# A minibinder paired with a strand of a PaaI family thioesterase

The starting design is a 64-residue minibinder that lays its third strand alongside the N-terminal strand of its target, a PaaI family thioesterase from Eubacteriales. All structures and binding effects described here come from computation, not measurement.

Target: MTAILLYHIHLLNLRFQSKCDKIYCSLNRMEMTAVKDKELAKEIEEILEDNRQQSERLNCRLNLQLVDCSREEGFVEFAFDVKEWCLNPYNGVHGGAICTLFDTGLGMGAVAITQKMVSTTDISVSFLKPMNGKRYIIRAEYTQIGRRMARSVGKAIDAETGVVCATSMASFVLTESRAKGLQV

Starting binder: MKLLGTEEFQLKNDGKIINVRARLYEDPEGELSIYLMVEGEDITDSDMDVVMDWLNRFTDRALN

Structure prediction before any mutation:
Amino acid sequence: MTAILLYHIHLLNLRFQSKCDKIYCSLNRMEMTAVKDKELAKEIEEILEDNRQQSERLNCRLNLQLVDCSREEGFVEFAFDVKEWCLNPYNGVHGGAICTLFDTGLGMGAVAITQKMVSTTDISVSFLKPMNGKRYIIRAEYTQIGRRMARSVGKAIDAETGVVCATSMASFVLTESRAKGLQV
Amino acid sequence: MKLLGTEEFQLKNDGKIINVRARLYEDPEGELSIYLMVEGEDITDSDMDVVMDWLNRFTDRALN
Repeated sequence: MTAILLYHIHLLNLRFQSKCDKIYCSLNRMEMTAVKDKELAKEIEEILEDNRQQSERLNCRLNLQLVDCSREEGFVEFAFDVKEWCLNPYNGVHGGAICTLFDTGLGMGAVAITQKMVSTTDISVSFLKPMNGKRYIIRAEYTQIGRRMARSVGKAIDAETGVVCATSMASFVLTESRAKGLQV
Repeated sequence: MKLLGTEEFQLKNDGKIINVRARLYEDPEGELSIYLMVEGEDITDSDMDVVMDWLNRFTDRALN
């Protein structure tokens, strides 16, 4: 059975460890993901790679990581490690940042599934509980994919407790991208 | 993020082919991360031991 395993590995700051050659290869934290849909996962990872090239932009700063996906089941899941710059004055994830998480996560899933450029037409977010945890799963489900529109729902789930802290609905207009360059 | 290195590696073991890609990034705070993709059939702990040994050497190459 063919699988794709995705790892995000945090390295120690190695410039403080001048005498430890083995510690250079000692990994501080490693996160592994086995995804249901290998081909969709590759498409999503290329989007994430493009985000990483634009370090000052929100998509890169959020640094969402692929957890699982399936074109057949119509879902994509991302992990978000909470960043200090996302916090409100009470140490929870800021409401605006939560909206950005949904816009980014649901939008990237729409791009990967449809292979078209997308623009958000509407997004609504219900804030159910404070997001005081360290890591969240952003689950996107695509309830309708038409020729010109995609509709989706989202959940933000505390990765440690399983509690759903926020929900979202969003719609995207689909624009023919490089396919407008005739029959590429 | 700043891309510091990227390499691909193919592991052939017991008639299996396992494809590996690693990308090393530095974020604006100077923290280093590797994004590793491993694709293949019936990936075992033994296969992953080989992958991790290669990854350590990749890290050395990309940082030096």

Binder residues Leu32, Ile34, Leu36, Val38 and Gly40 form backbone hydrogen bonds with target Leu11, Ile9, Tyr7, Leu5 and Ala3, respectively. The binder's second strand meets a target helix around Glu49 and Arg52. Each candidate is made by mutating the incumbent, the best design so far.

## The paired strand and its neighbors

The first candidate is D42N/R57E. Binder loop residue Asp42 makes a backbone hydrogen bond with target Met1, while helical Arg57 has no steady contact. Where these mutations are made, predicted affinity is preserved, and the incumbent stays. Asn42 keeps the bond, which needs no particular side chain.

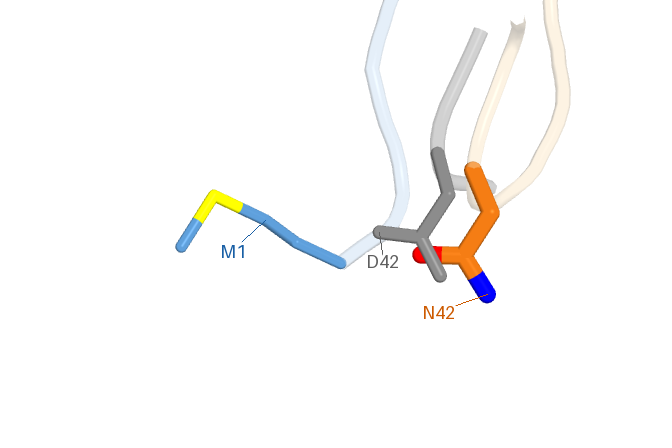
D42N beside target Met1, with the old side chain gray, the new one orange and the target blue. Dashes in these pictures mark polar contacts in a single prediction; some don't hold up in repeat predictions, and the text doesn't count them.

In E31F/S33T, binder Glu31 grazes target Leu11, and Ser33 hydrogen-bonds to target His8. The binder ends up binding worse in the prediction. No reliable pose emerges, so contacts cannot explain the loss.

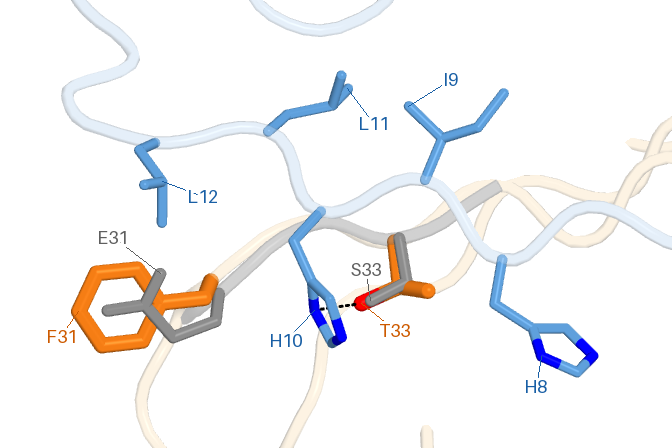
E31F/S33T near target His8, His10 and Leu11.

I34A/L36K replaces side chains resting on target Leu11 and Tyr7, respectively. Built from the incumbent, this variant is predicted to be much the weaker binder and has no dependable pose. Lysine may be costly in a nonpolar patch, although neither mutation is isolated.

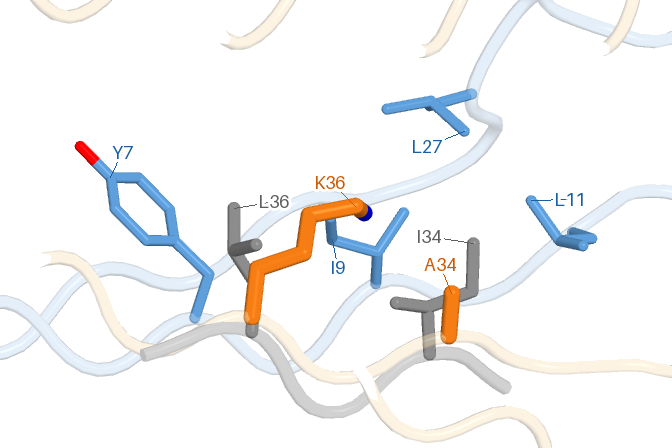
I34A/L36K laid onto the earlier pose, with target Tyr7, Ile9, Leu11 and Leu27.

V38K/E39K alters Val38, which lies against target Tyr7, and Glu39, which forms salt bridges with target Lys38 and Lys42. The computed result is a large regression, with uncertain placement. Charge repulsion and lost nonpolar packing are both plausible causes.

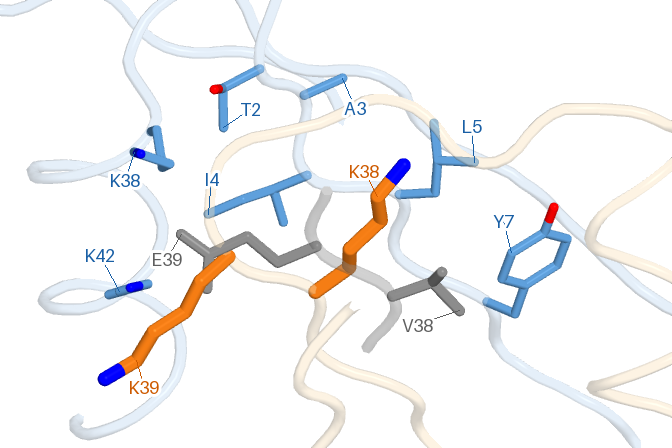
V38K/E39K laid onto the earlier pose, near target Tyr7, Lys38 and Lys42.

R23M/L36V changes Arg23, salt-bridged to target Glu49, and Leu36, packed against target Tyr7. With these mutations, predicted affinity falls steeply and no pose is convincing. The shorter valine may reach the ring poorly, and methionine cannot form an ion pair.

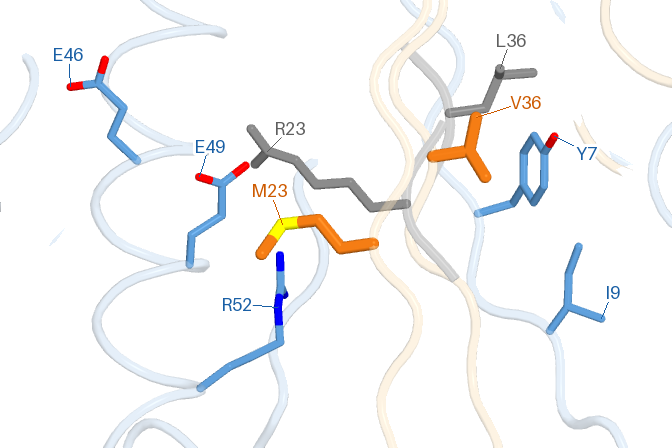
R23M/L36V with target Tyr7, Ile9, Glu49 and Arg52.

T6Q/I34A involves Thr6, on the first strand with no steady contact, and Ile34, against target Leu11. The binder ends up with better predicted binding and becomes the incumbent. Ala34 keeps its backbone bond to target Ile9, while binder Leu63 and Asn64 gain contacts around target Lys22 and Ile23. A smaller side chain may let the binder's helix settle closer. The result also casts suspicion on L36K in the earlier pairing.

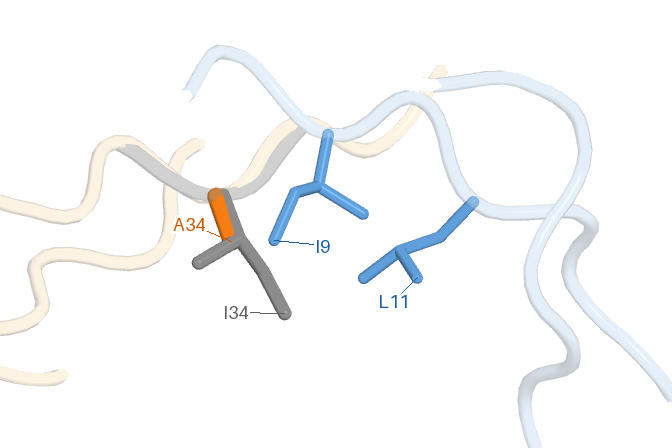
I34A beside target Ile9 and Leu11.

## The strand's end and the terminal contacts

D42L/I43A changes the loop, where Asp42 now only brushes target Met1 and Ile43 rests on target Leu5. This variant is modelled as far weaker than the incumbent. The pose shifts, Leu42 takes over the contact with target Leu5, and binder Leu32 loses its packing. Moving the nonpolar group along the loop may disturb the whole strand.

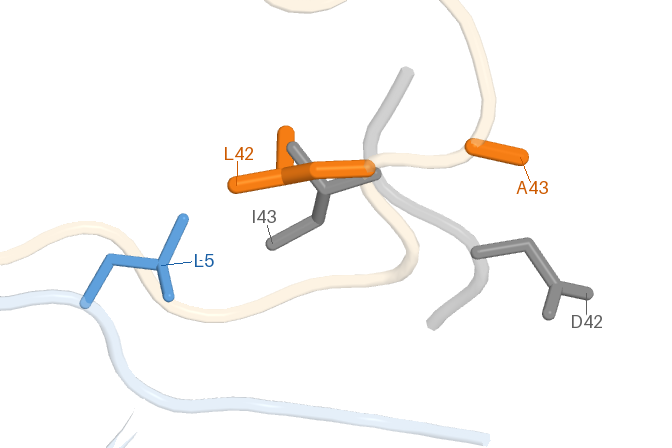
D42L/I43A near target Leu5, with the old binder laid onto the new pose.

E41Y/D60Y replaces Glu41, which touches target Met1 and hydrogen-bonds to target Thr2, and Asp60, a helix residue without steady contact. The prediction is a marked regression. Tyr60 gains packing against target Lys22 and Tyr24, but Tyr41 loses target Thr2. Added aromatic contact apparently does not make up for what is disturbed.

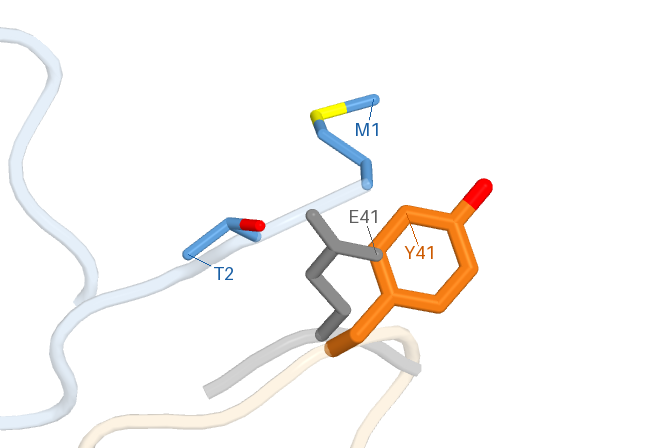
E41Y beside target Met1 and Thr2.

In A34G/N64A, Ala34 pairs with target Ile9, while Asn64 touches target Lys22 and bonds to the backbone of target Ile23. Where both are mutated, expected affinity drops sharply and the pose is unresolved. Glycine may loosen the strand, and alanine lacks asparagine's hydrogen-bonding side chain.

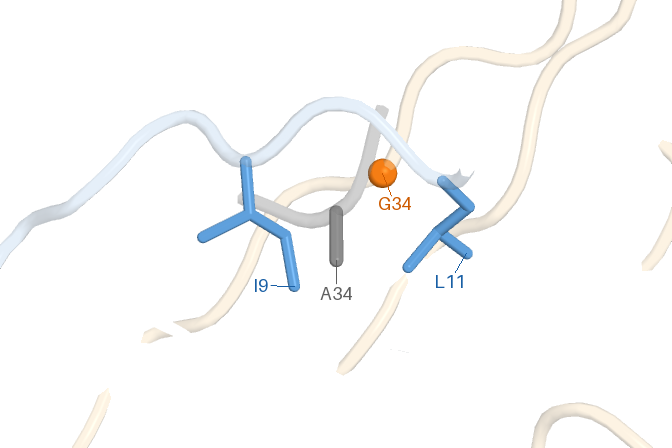
A34G beside target Ile9 and Leu11.

M37L/E41D changes Met37, lying against target Leu6, Lys42 and Glu45, and Glu41, bonded to target Thr2. The binder is computed to bind far worse, with no trustworthy pose. Both replacements keep their chemical class but are shorter, so reach may matter.

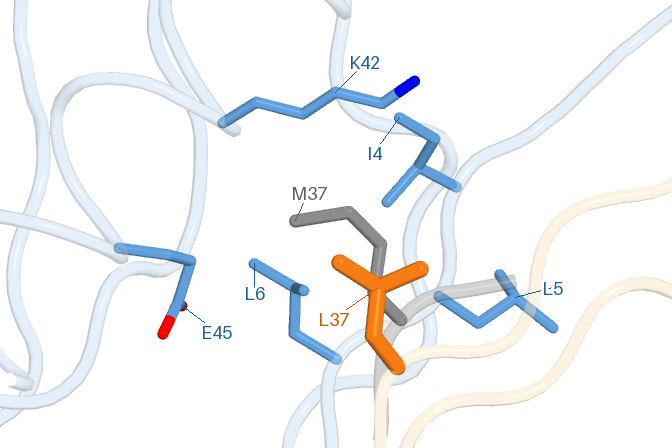
M37L among target Ile4, Leu6, Lys42 and Glu45.

## The binder's helix and the middle of the strand

W54K/R57E alters helix residues that have no steady target contact. The variant is predicted to be much the weaker binder. Neither new residue engages the target, yet binder Met52, Leu63 and Asn64 lose contacts. Since R57E was tolerated in an earlier background, the likelier cause is losing a tryptophan that may brace the helix.

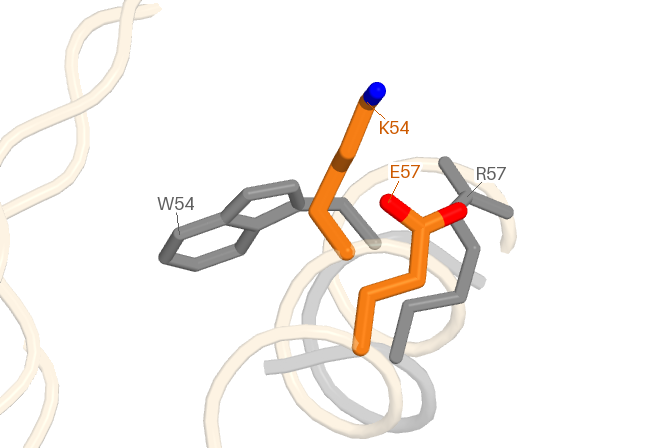
W54K/R57E, with no target residue close enough to draw.

Y35H/M48R replaces Tyr35, which hydrogen-bonds to target His8 and Asn63 and lies against target Arg52, and Met48, which touches target Tyr7. Predicted binding regresses greatly, and no clear pose remains. A smaller ring, or a charge in the nonpolar patch, could be responsible.

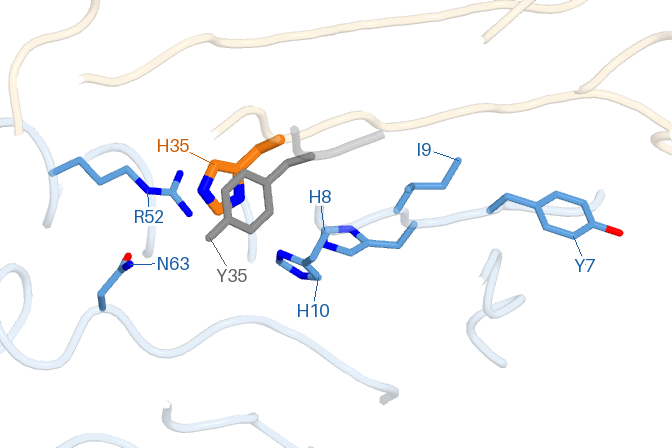
Y35H near target His8, Arg52 and Asn63.

Y35F/M52D changes the same tyrosine along with Met52, which covers target Tyr7 and Ile9. With these mutations, modelled affinity falls a long way. Phe35 keeps the ring packing but loses the hydrogen bonds, and Asp52 turns to target Leu27 and Arg29. Its new salt bridge to the arginine seems a poor trade for the lost contacts.

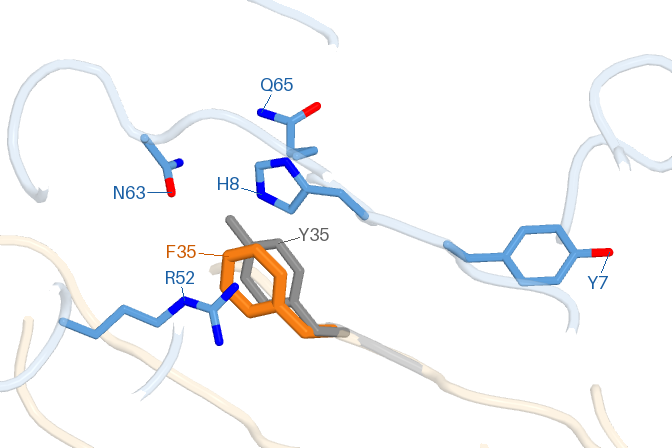
Y35F near target His8, Arg52, Asn63 and Gln65.

## The second strand and the interface rim

L24I/G40Q involves Leu24, scarcely touching target Leu11, and Gly40, paired with target Ala3. The binder ends up with far worse predicted binding. Ile24 now packs against target Leu11 and Gln40 keeps the backbone bond, so local contacts do not explain the result. Contacts lost at binder Met52, Leu63 and Asn64 suggest an indirect effect on the helix.

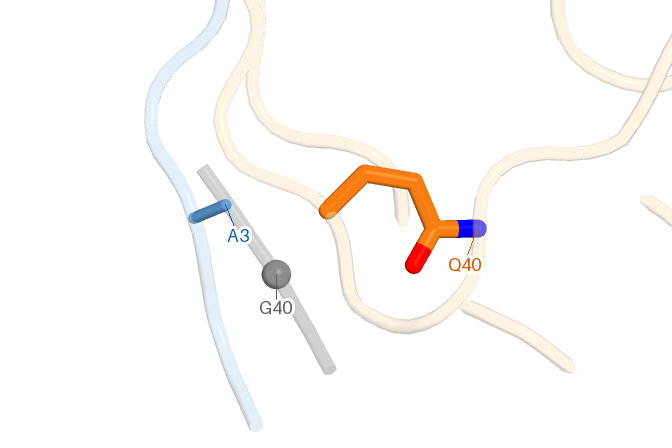
G40Q beside target Ala3.

L3K/Y25E changes Leu3, which skims target Glu49 and Gln53, and Tyr25, which hydrogen-bonds to both and leans on target Arg52. This variant is predicted to be the stronger binder and becomes the incumbent. Lys3 has no steady contact, Glu25 bonds to target Asn63, and binder Arg23 bonds to target Gln65 while approaching target Arg52. The glutamate may ease repulsion between these arginines, though neither mutation is tested alone.

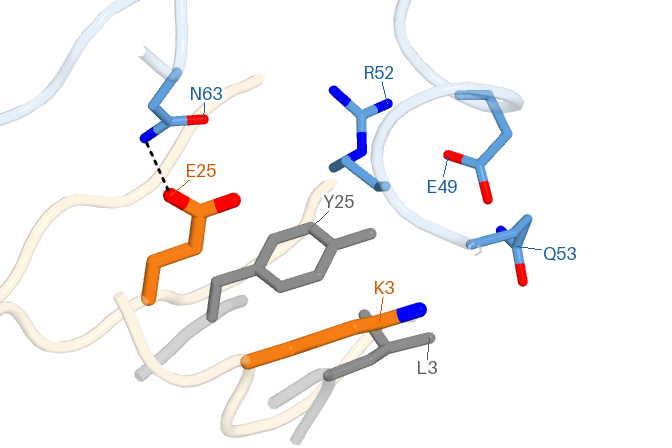
L3K/Y25E with target Glu49, Arg52, Gln53 and Asn63.

E26D/I43V shortens Glu26, which grazes target Arg15, and Ile43, which rests on target Leu5. Predicted binding is essentially unchanged, so the incumbent stays. Asp26 has no steady contact, and Val43 still reaches target Leu5, suggesting that a smaller branched side chain suffices.

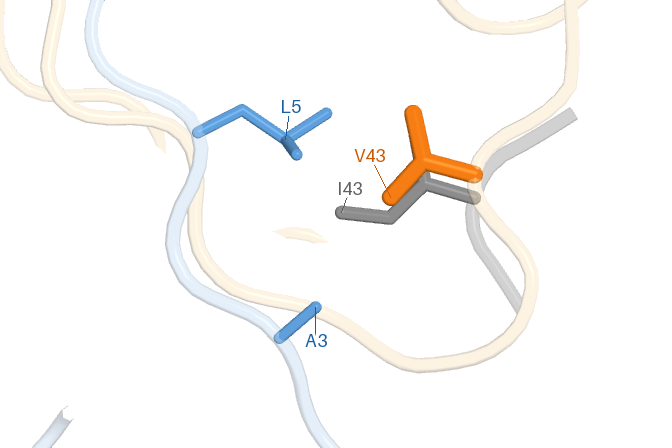
I43V beside target Ala3 and Leu5.

## The whole interface

The best design carries L3K/T6Q/Y25E/I34A. It is predicted to bind far better than the start, and its interface is modelled with confidence.

Final binder: MKKLGQEEFQLKNDGKIINVRARLEEDPEGELSAYLMVEGEDITDSDMDVVMDWLNRFTDRALN

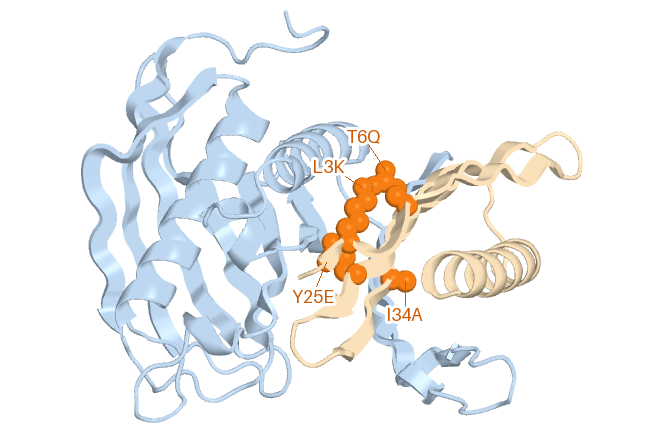
The final complex, with the target pale blue, the binder pale orange and side chains that differ from the start as orange spheres.

The predictions favor a binder strand whose positions 32 to 40 pair with the target's N-terminal strand. On one face, nonpolar binder residues Leu36, Val38, Met48 and Met52 surround target Tyr7, and isoleucine or valine at 43 covers target Leu5. On the other, binder Ser33 and Tyr35 meet target His8, Met37 covers target Leu6, acidic Glu39 pairs with target Lys42, and Glu41 reaches target Thr2.

They also favor alanine at binder position 34 and glutamate at 25, each accepted alongside another mutation, and a C-terminus resting on target Lys22 and Ile23. Although paired mutations leave individual causes uncertain, the predictions argue against placing charges around target Tyr7, positive charge at binder position 39 or glycine at 34, and against replacing binder Trp54 merely because it has no steady contact with the target.